# Mutations at the interface between a nanobody and an Actinoplanes DUF2795 protein

The target was a DUF2795 domain-containing protein from Actinoplanes, possibly represented here by a single domain: MNFGDMSFHGGIQNFGGQNTNTQNNYAAPGDQVRGLLTAIRDEHPDPSYADREIAAIRGEIADGTPEARGHVQSRLRQLAASAGSTRTVVEAAAAIGAIVAGHWPL

The starting binder was a nanobody (VHH): EVQLVESGGGLVQPGGSLRLSCVGSGRSFRLYEMGWYRQAPGQEPEFLARISIGGSTNYADSVKGRFTISRDLAKSTVYLQMDYLKPEDTAVYYCNAKSPARGREAWGQGTQVTVSS

Here is the predicted structure of the unmutated complex.
């Protein structure tokens, strides 16, 4: 169990010792990535470009090789660089990058 | 990093309704998975509902059909609509936010819901 990622803030007094409830688990890494890619598609200032890059990222994720992970990281950097001032895209790309760095293949 | 404030709790008669609100402050509210939990005295905390980063919802069997989670991204707010309330729904209700990747959680301070005649 990753205790460093669990926090109690305010009035839940008994929760800390009972973190094993499976209904409290985070979504699987693949599900998180899908939601984050949706956020990028929804908010990127260049929709045609974002659609193409996201399709390519999905293909690399399906490929699952170490080289494909590198391609995902590179495409995420390009999506973030092209985001203008759209903070959500930059943050979503960074989050996907962190997930695939720790959970590859997905 | 995200701070959560719940509101909307109170006293309601059996069969009544309440809508809880949870306002998030902090960056990129859209990128958090949001959920509702409750804890009654002497009980373990109970998961009720969650809404994923992509907007998908999931409910505990105990509240399915009576409770509805939703969000308003423009207002950085997640809601819990609670209908057909029963005395056993009496508890402190908590909002939760889980960040992607890192697995960090944030919790609100809770709002009391009391269902009694």
């Amino acid at each position: 169990m990753n205790f460093g990622d669990m926090s109690f803030h305010g009035g839940i007094q008994n929760f800390g010792g009972q973190n094993t409830n499976t209904q409290n688990n985070y979504a699987a890494p693949g599900d998180q990535v899908r939601g984050l890619l949706t956020a990028i598609r929804d908010e990127h200032p260049d929709p045609s470009y974002a659609d193409r890059e996201i399709a390519a990222i999905r293909g690399e994720i399906a490929d699952g090789t170490p080289e494909a992970r590198g391609h995902v990281q590179s495409r995420l950097r390009q999506l973030a660089a092209s985001a203008g001032s759209t903070r959500t895209v930059v943050e979503a790309a960074a989050a996907i990058g962190a997930i695939v760095a720790g959970h590859w293949p997905l | 990093e995200v701070q959560l404030v719940e509101s909307g709790g109170g006293l309601v008669q059996p069969g009544g309704s309440l809508r809880l609100s949870c306002v998030g402050s902090g960056r990129s509210f859209r990128l958090y998975e949001m959920g509702w939990y409750r804890q009654a005295p002497g009980q373990e905390p109970e998961f009720l509902a969650r809404i994923s980063i992509g907007g998908s919802t999931n409910y505990a069997d105990s509240v399915k059909g009576r409770f509805t989670i939703s969000r308003d991204l423009a207002k950085s707010t997640v809601y819990l609509q609670m209908d057909y309330l029963k005395p056993e729904d009496t508890a402190v209700y908590y909002c939760n936010a889980k960040s992607p990747a890192r697995g960090r959680e944030a919790w609100g301070q809770g709002t009391q819901v009391t269902v009694s005649s």

Residues are numbered sequentially along each chain, without an antibody numbering scheme. No binding measurements entered this work, and every structure and outcome was predicted.

The site on the target combined helices and loops. The helices presented small or nonpolar residues, including G35, L36, A39, A92, A95 and I99, among the acidic D31, D42, E43 and E91. The loops supplied F8, F15 and the stretch from N24 to A27.

In the starting model, binder R30 in CDR1 formed salt bridges with target D42 and E43. Binder L31, I53 and P100 rested on the helices, while the nanobody framework met the target loops. This design was the initial reference, and each mutant was made from, and compared with, the best design obtained up to that point.

## E33I and P100V

Together, E33I and P100V greatly weakened predicted binding. In the reference, binder E33 in CDR1 had only grazed target Y26 and A27, whereas P100 in CDR3 had rested against target L36 and A95. The mutant could not be placed reliably on the target, so its contacts were unknown and the loss could not be assigned to either mutation.

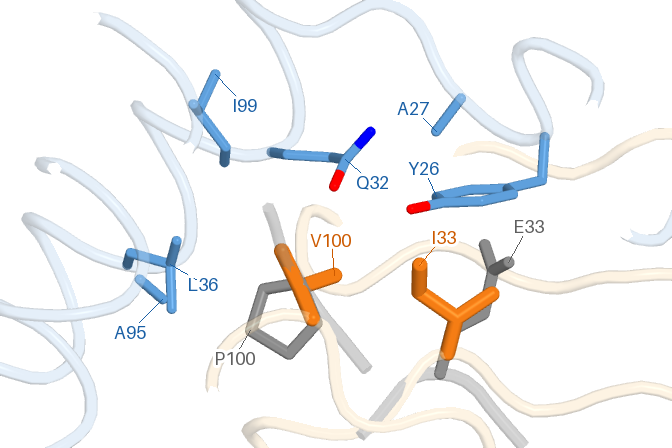
Binder P100V and E33I near target Y26, A27, L36 and A95, with old side chains in gray, new ones in orange and target residues in blue. Here and below, any dashes link polar atoms that lie close in one sampled model; the discussion ignores those that don't recur across predictions.

## I53Q

The I53Q variant showed poorer predicted binding. Binder I53 in CDR2 had covered target G35 and L36, a helical patch where the glycine leaves room for a side chain to approach closely. A polar amide may have served less well than isoleucine in this setting, although no dependable model of the complex supported that inference.

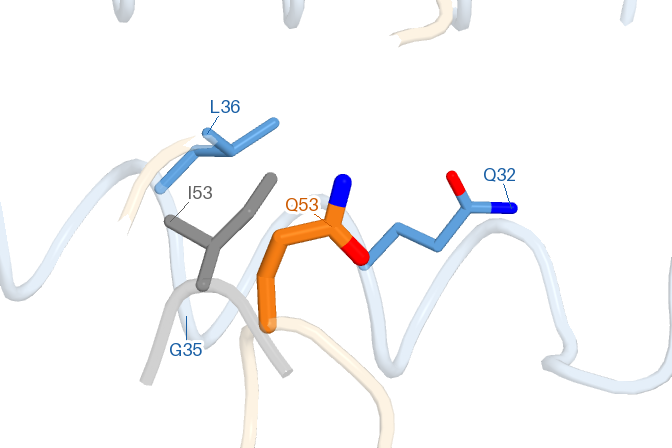
Binder I53Q beside target Q32, G35 and L36.

## R30Y

With R30Y, the nanobody ended up binding far worse in the prediction. Binder R30 had lain across target A39 and paired its positive charge with target D42 and E43. Tyrosine cannot form such salt bridges, which probably contributed to the loss, but the position of the mutant on the target remained uncertain.

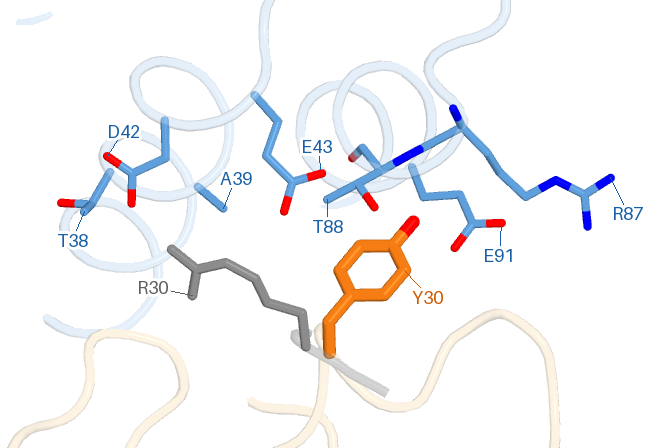
Binder R30Y superimposed on the reference pose, near target A39, D42 and E43.

## G54S

In mutant G54S, predicted target binding was enhanced. Binder G54 in CDR2 had made only marginal contact with target G35, whereas the serine formed a hydrogen bond to target D31. The nanobody also shifted: its E33 settled against target Y26 and bonded to the backbone of target A27, its R30 reached target T88, and its A101 drew back from target I99.

A small hydroxyl group is a good partner for a nearby carboxylate, and this bond plausibly underlay the gain, together with the adjusted fit. The G54S mutant became the reference.

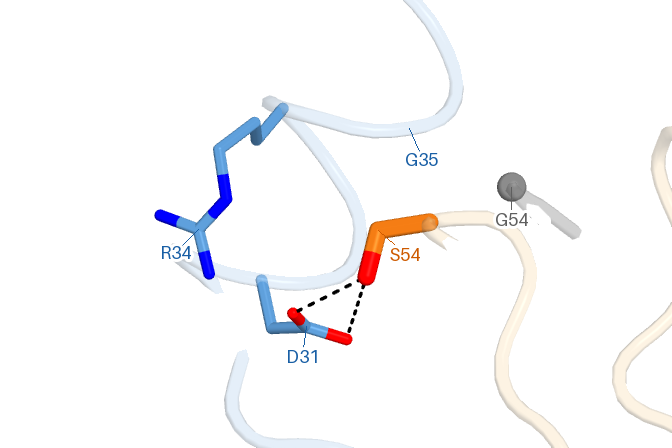
Binder G54S with target D31, R34 and G35.

## I53Y and R104P

Following I53Y and R104P, the nanobody was expected to bind much less tightly. Binder I53 had sat on target G35 and L36, while R104 in CDR3 had merely brushed target G4, D5 and Y26. No reliable complex emerged. The tyrosine might have crowded the helix, or the proline might have distorted CDR3, but the two effects were not separated.

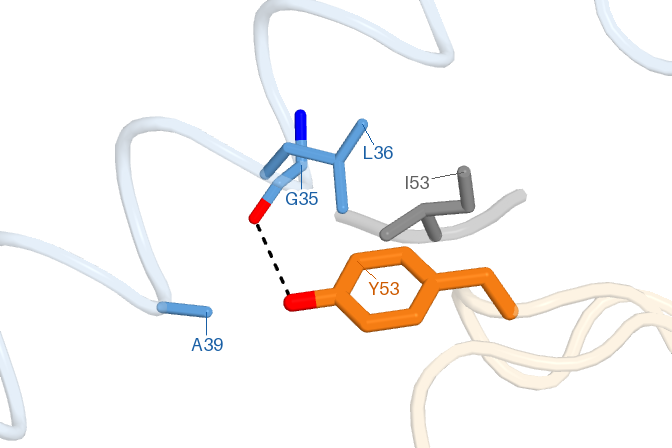
Binder I53Y against target G35, L36 and A39.

## I53Q in the presence of S54

Made in the new reference, I53Q sharply weakened predicted binding. It again removed the isoleucine that had covered target G35 and L36, and again left the binding mode unresolved. Serine at binder position 54 was therefore not enough to accommodate the neighbouring glutamine.

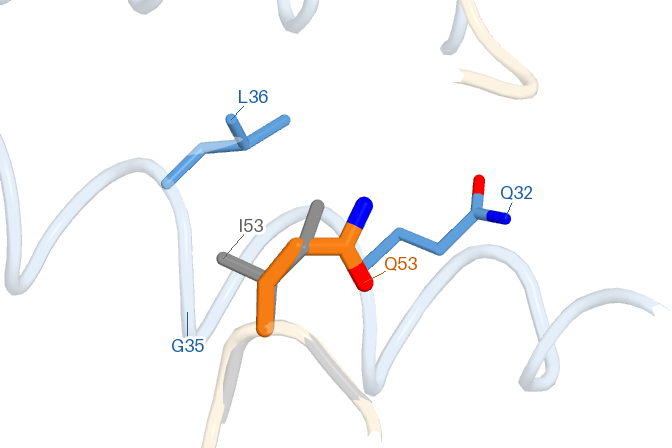
Binder I53Q overlaid on the reference pose, with target Q32, G35 and L36.

## G103N and E105R

The variant carrying G103N and E105R in CDR3 showed much poorer computed binding. Binder G103 had lightly touched target Y26, and the asparagine found no stable partner. Binder E105 had leaned on target F8, whereas the arginine only skimmed target N24 and Y26.

The nanobody moved, and CDR1 lost the contacts of R27 with target R87, S28 with target E91, and R30 with target T88. Changes in one loop thus appeared to loosen the hold of another.

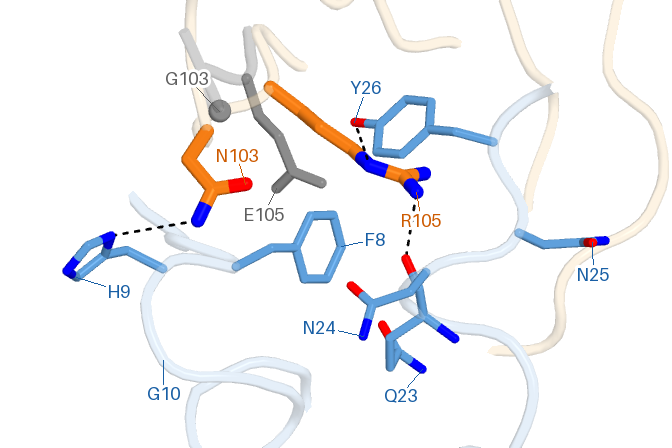
Binder E105R and G103N near target F8, N24 and Y26.

## E33I

As for E33I alone, the nanobody ended up with far worse predicted binding. In the reference, binder E33 had rested on target Y26 and formed hydrogen bonds to the backbone of target Y26 and A27. Isoleucine kept the contact with the tyrosine, but its side chain could not make those bonds. Their loss probably mattered in this background, and a shift that brought binder R50 against target Y26 did not compensate.

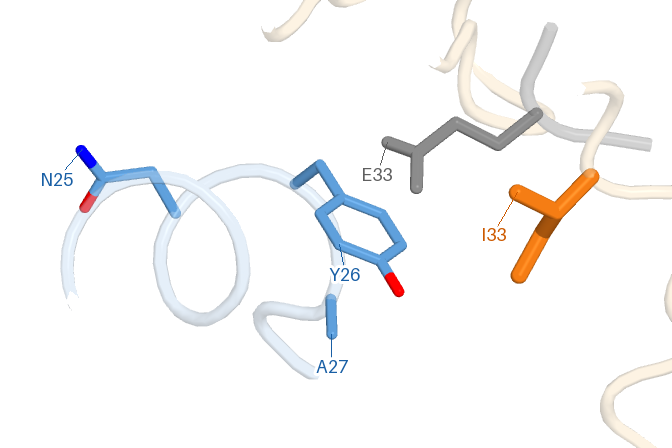
Binder E33I beside target N25, Y26 and A27.

## R30I and S56R

In the R30I and S56R mutant, modelled binding was greatly diminished. Binder R30 had formed salt bridges with target D42 and E43, and S56 in CDR2 had hydrogen-bonded to target D31. Isoleucine removed the positive charge, while arginine, although complementary to aspartate, may have been too long for the place of the serine. Without a trustworthy structure, both explanations remained tentative.

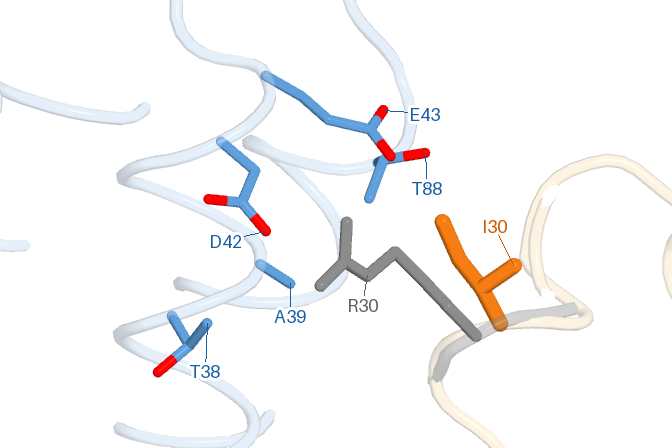
Binder R30I placed on the reference pose, near target A39, D42, E43 and T88.

## S54T

Following S54T, the nanobody was predicted to bind the target far less tightly. Threonine retains the hydroxyl group with which binder S54 had engaged target D31, yet the mutant had no well-defined placement. The added methyl group may have crowded the helix or turned the hydroxyl away, suggesting that size and shape mattered here as well as hydrogen bonding.

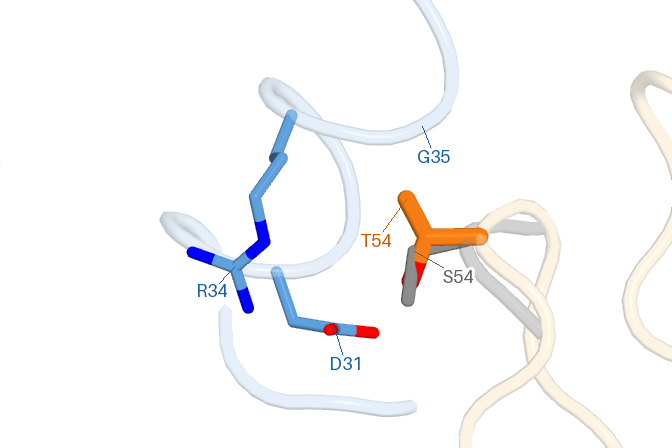
Binder S54T superimposed on the reference pose, with target D31, R34 and G35.

## E33F, K98N and R104E

The combination of E33F, K98N and R104E severely weakened predicted binding. All three binder residues had faced target Y26: E33 bonded to its backbone, K98 lay against it and target N25, and R104 approached it loosely, along with target G4 and D5. Disruption around this loop was a plausible cause, but the complex could not be modelled with confidence and no single mutation was implicated.

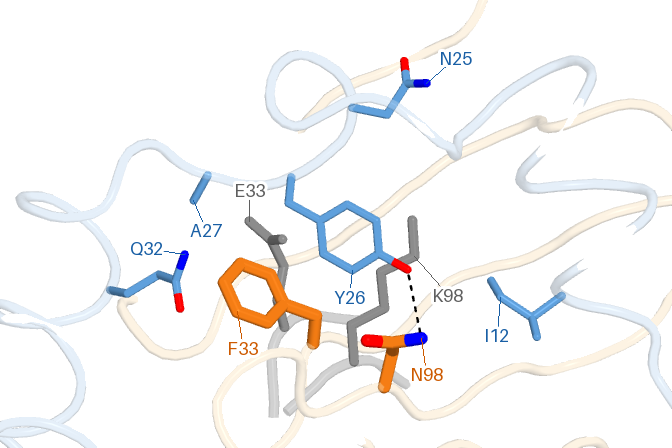
Binder E33F and K98N with target N25, Y26, A27 and Q32.

## R27A, E33S and A106W

The R27A, E33S and A106W variant showed much poorer predicted binding. Binder R27 had lain against the similarly charged target R87, E33 had bonded to the target loop backbone, and A106 had scarcely reached target F8. Any relief of charge repulsion was apparently outweighed, perhaps by the shorter reach of serine or the bulk of tryptophan. The new contacts could not be established.

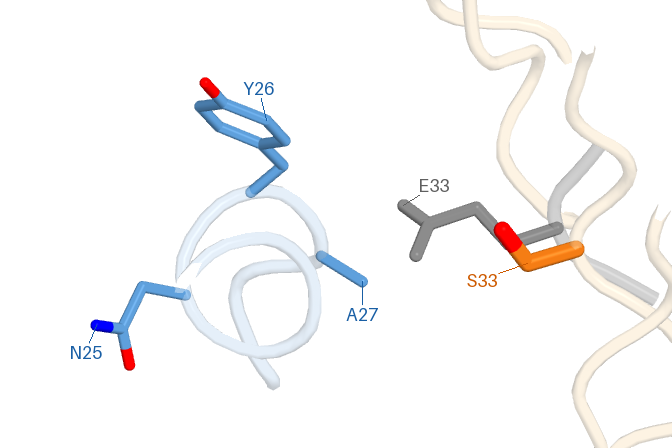
Binder E33S near target N25, Y26 and A27.

## A101L

With A101L, the nanobody ended up binding about as well as before in the prediction. Binder A101 had been at the fringe of target A98 and I99, and the leucine settled on target A95. As the pose adjusted, binder R50 gained contact with target Y26, but binder Y37 lost its hydrogen bond to target N25 and binder P100 left target L36. Gains and losses seemed to cancel, and the mutation was not carried forward.

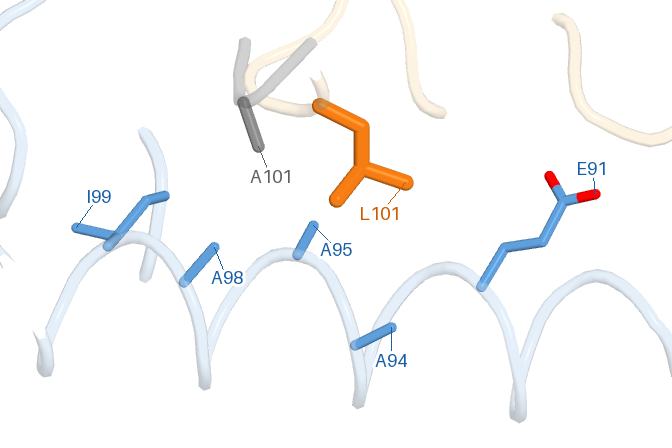
Binder A101L among target A94, A95, A98 and I99.

## E33I, I53Q and P100V

In the mutant combining E33I, I53Q and P100V, predicted binding was enhanced. Binder Q53 kept the contacts of the isoleucine with target G35 and L36, and also lay against target Q32 and hydrogen-bonded to it. Binder I33 gave up the backbone bonds of the glutamate and only grazed target N25, A27 and Q32. Binder V100 met target I99, where the proline had met target L36 and A95. In the shifted complex, binder S28 bonded to target T88 and binder R50 rested on target Y26, while binder W107 left target F8.

Each of these mutations had appeared in a poorer mutant, and E33I and I53Q had each been strongly unfavourable alone in this same reference. Their effects were therefore not additive, possibly because together they allowed a different seating of the nanobody. All three were retained in the new reference.

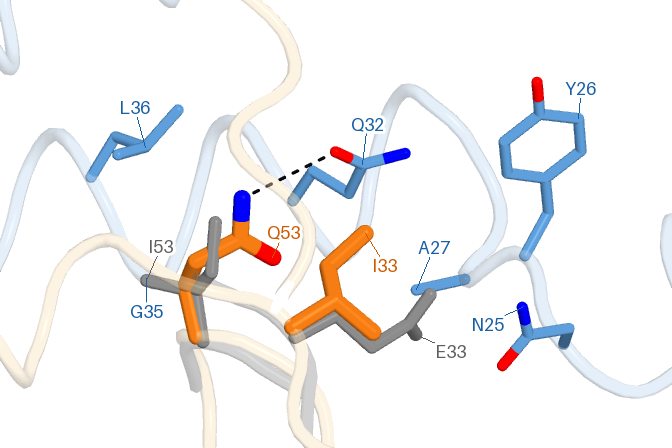
Binder I53Q and E33I with target Y26, A27, Q32, G35 and L36.

## L31V, R50K and S54V

Following L31V, R50K and S54V, the nanobody was expected to bind much less tightly. Binder L31 had nestled among target L36, T88, E91 and A92, R50 had hydrogen-bonded along the backbone of target N24 to Y26, and S54 had bonded to target D31. The mutations respectively shortened a nonpolar side chain, removed a guanidinium group and removed a hydroxyl. Any of these could have been costly, and no credible pose was available to distinguish them.

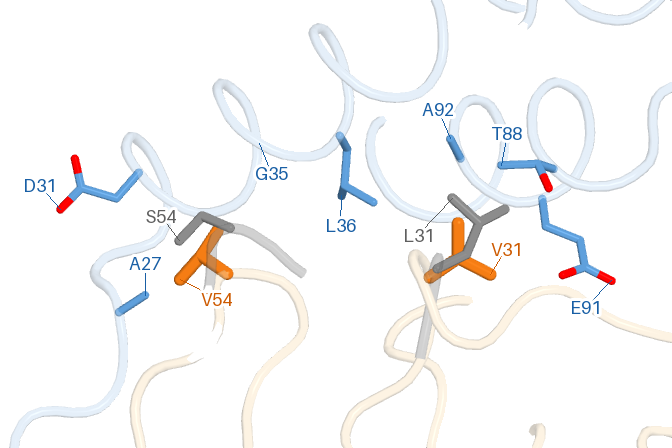
Binder L31V and S54V near target D31, L36, T88, E91 and A92.

## R27G, R30K and K98N

Together, R27G, R30K and K98N greatly weakened computed binding. Binder K30 preserved the contact with target A39 and the salt bridge to target E43, but lost target D42. Binder G27 and N98 made no lasting contacts, whereas their predecessors had touched target R87 and Y26, respectively. The accompanying movement broke the bonds from binder S28 to target T88 and E91, and separated binder L31 from target L36. Lysine seemed less able than arginine to span the acidic pair, although its share of the loss was not isolated.

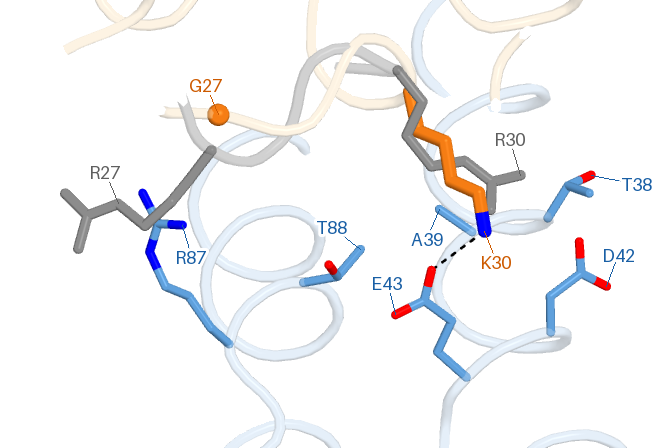
Binder R30K and R27G with target A39, D42, E43 and R87.

## R27E and R102F

The R27E and R102F variant showed better predicted binding. Both binder arginines had been close to the positively charged target R87, although R102 had also formed a salt bridge with target E91. Binder E27 had no consistent partner, while F102 lay on target A94 and A95. With the change in pose, binder W107 regained target F8 and binder V100 left target I99.

Reduced repulsion and an aromatic ring covering exposed alanines could both have helped, apparently outweighing the lost salt bridge. The pair was carried forward as the new reference.

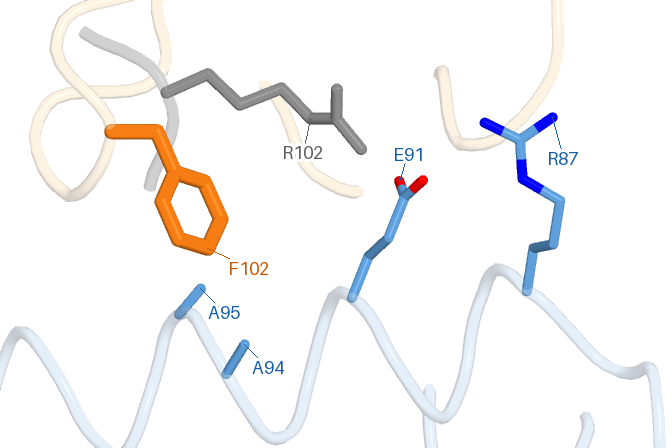
Binder R102F beside target R87, E91, A94 and A95.

## S54H and N58L

As for S54H with N58L, the nanobody ended up with far worse modelled binding. Binder H54 lay against target D31 and R34 but lacked the hydrogen bond made by serine. Binder L58 lost the faint contact of the asparagine with target N24, and the pose moved so that binder Q53 left target L36. The result was consistent with a preference for serine at position 54, although N58L may have contributed.

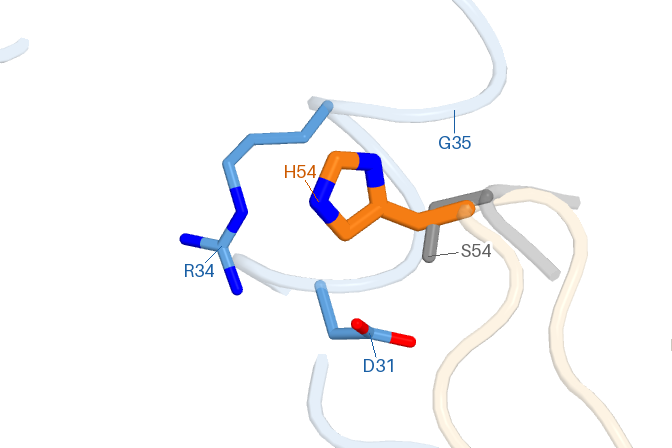
Binder S54H with target D31, R34 and G35.

## The design combining R27E, E33I, I53Q, G54S, P100V and R102F

The best design overall had the following sequence: EVQLVESGGGLVQPGGSLRLSCVGSGESFRLYIMGWYRQAPGQEPEFLARISQSGSTNYADSVKGRFTISRDLAKSTVYLQMDYLKPEDTAVYYCNAKSVAFGREAWGQGTQVTVSS

It was predicted to bind far better than the starting nanobody, and its interface was modelled with confidence.

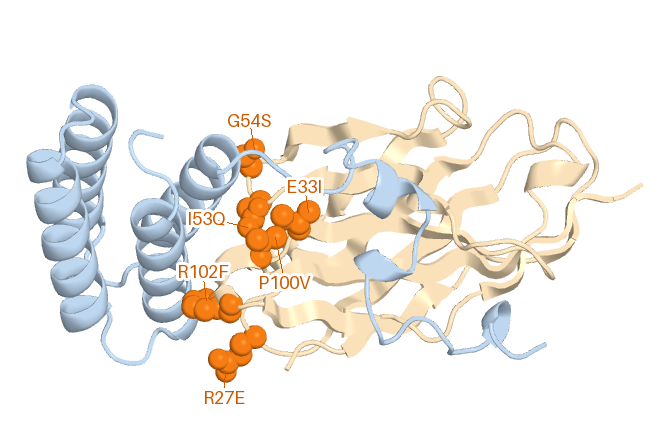
The whole final complex, with the target in pale blue, the binder in pale orange and side chains that differ from the start as orange spheres.

## What the target favoured in a binder

On the polar parts of the site, the predictions favoured arginine at binder position 30, spanning target D42 and E43, and small hydroxyl side chains at positions 52, 54 and 56, bonding to target D31. Binder R50 held the backbone of target N24 and Y26. Single mutations supported the preferences at positions 30 and 54, while the others rested on modelled contacts and, for some, combined mutations.

The helical surface favoured nonpolar cover, with binder L31 on target L36 and A92, binder A101 on target A95 and I99, and binder F102 on target A94 and A95. Leucine at position 101 brought no advantage. The framework also contributed, although it was never mutated: Y37 and P45 met target F15, F47 met target N24 and N25, and Y94 and W107 met target F8. Binder I33, Q53 and V100 were favoured as a set, finally lying against target A27 and Q32, the helix at target Q32, G35 and L36, and target Y26, respectively.

The predictions argued against replacing binder R30, enlarging S54, or introducing E33I or I53Q alone. Less directly, they also favoured keeping positive charge away from target R87.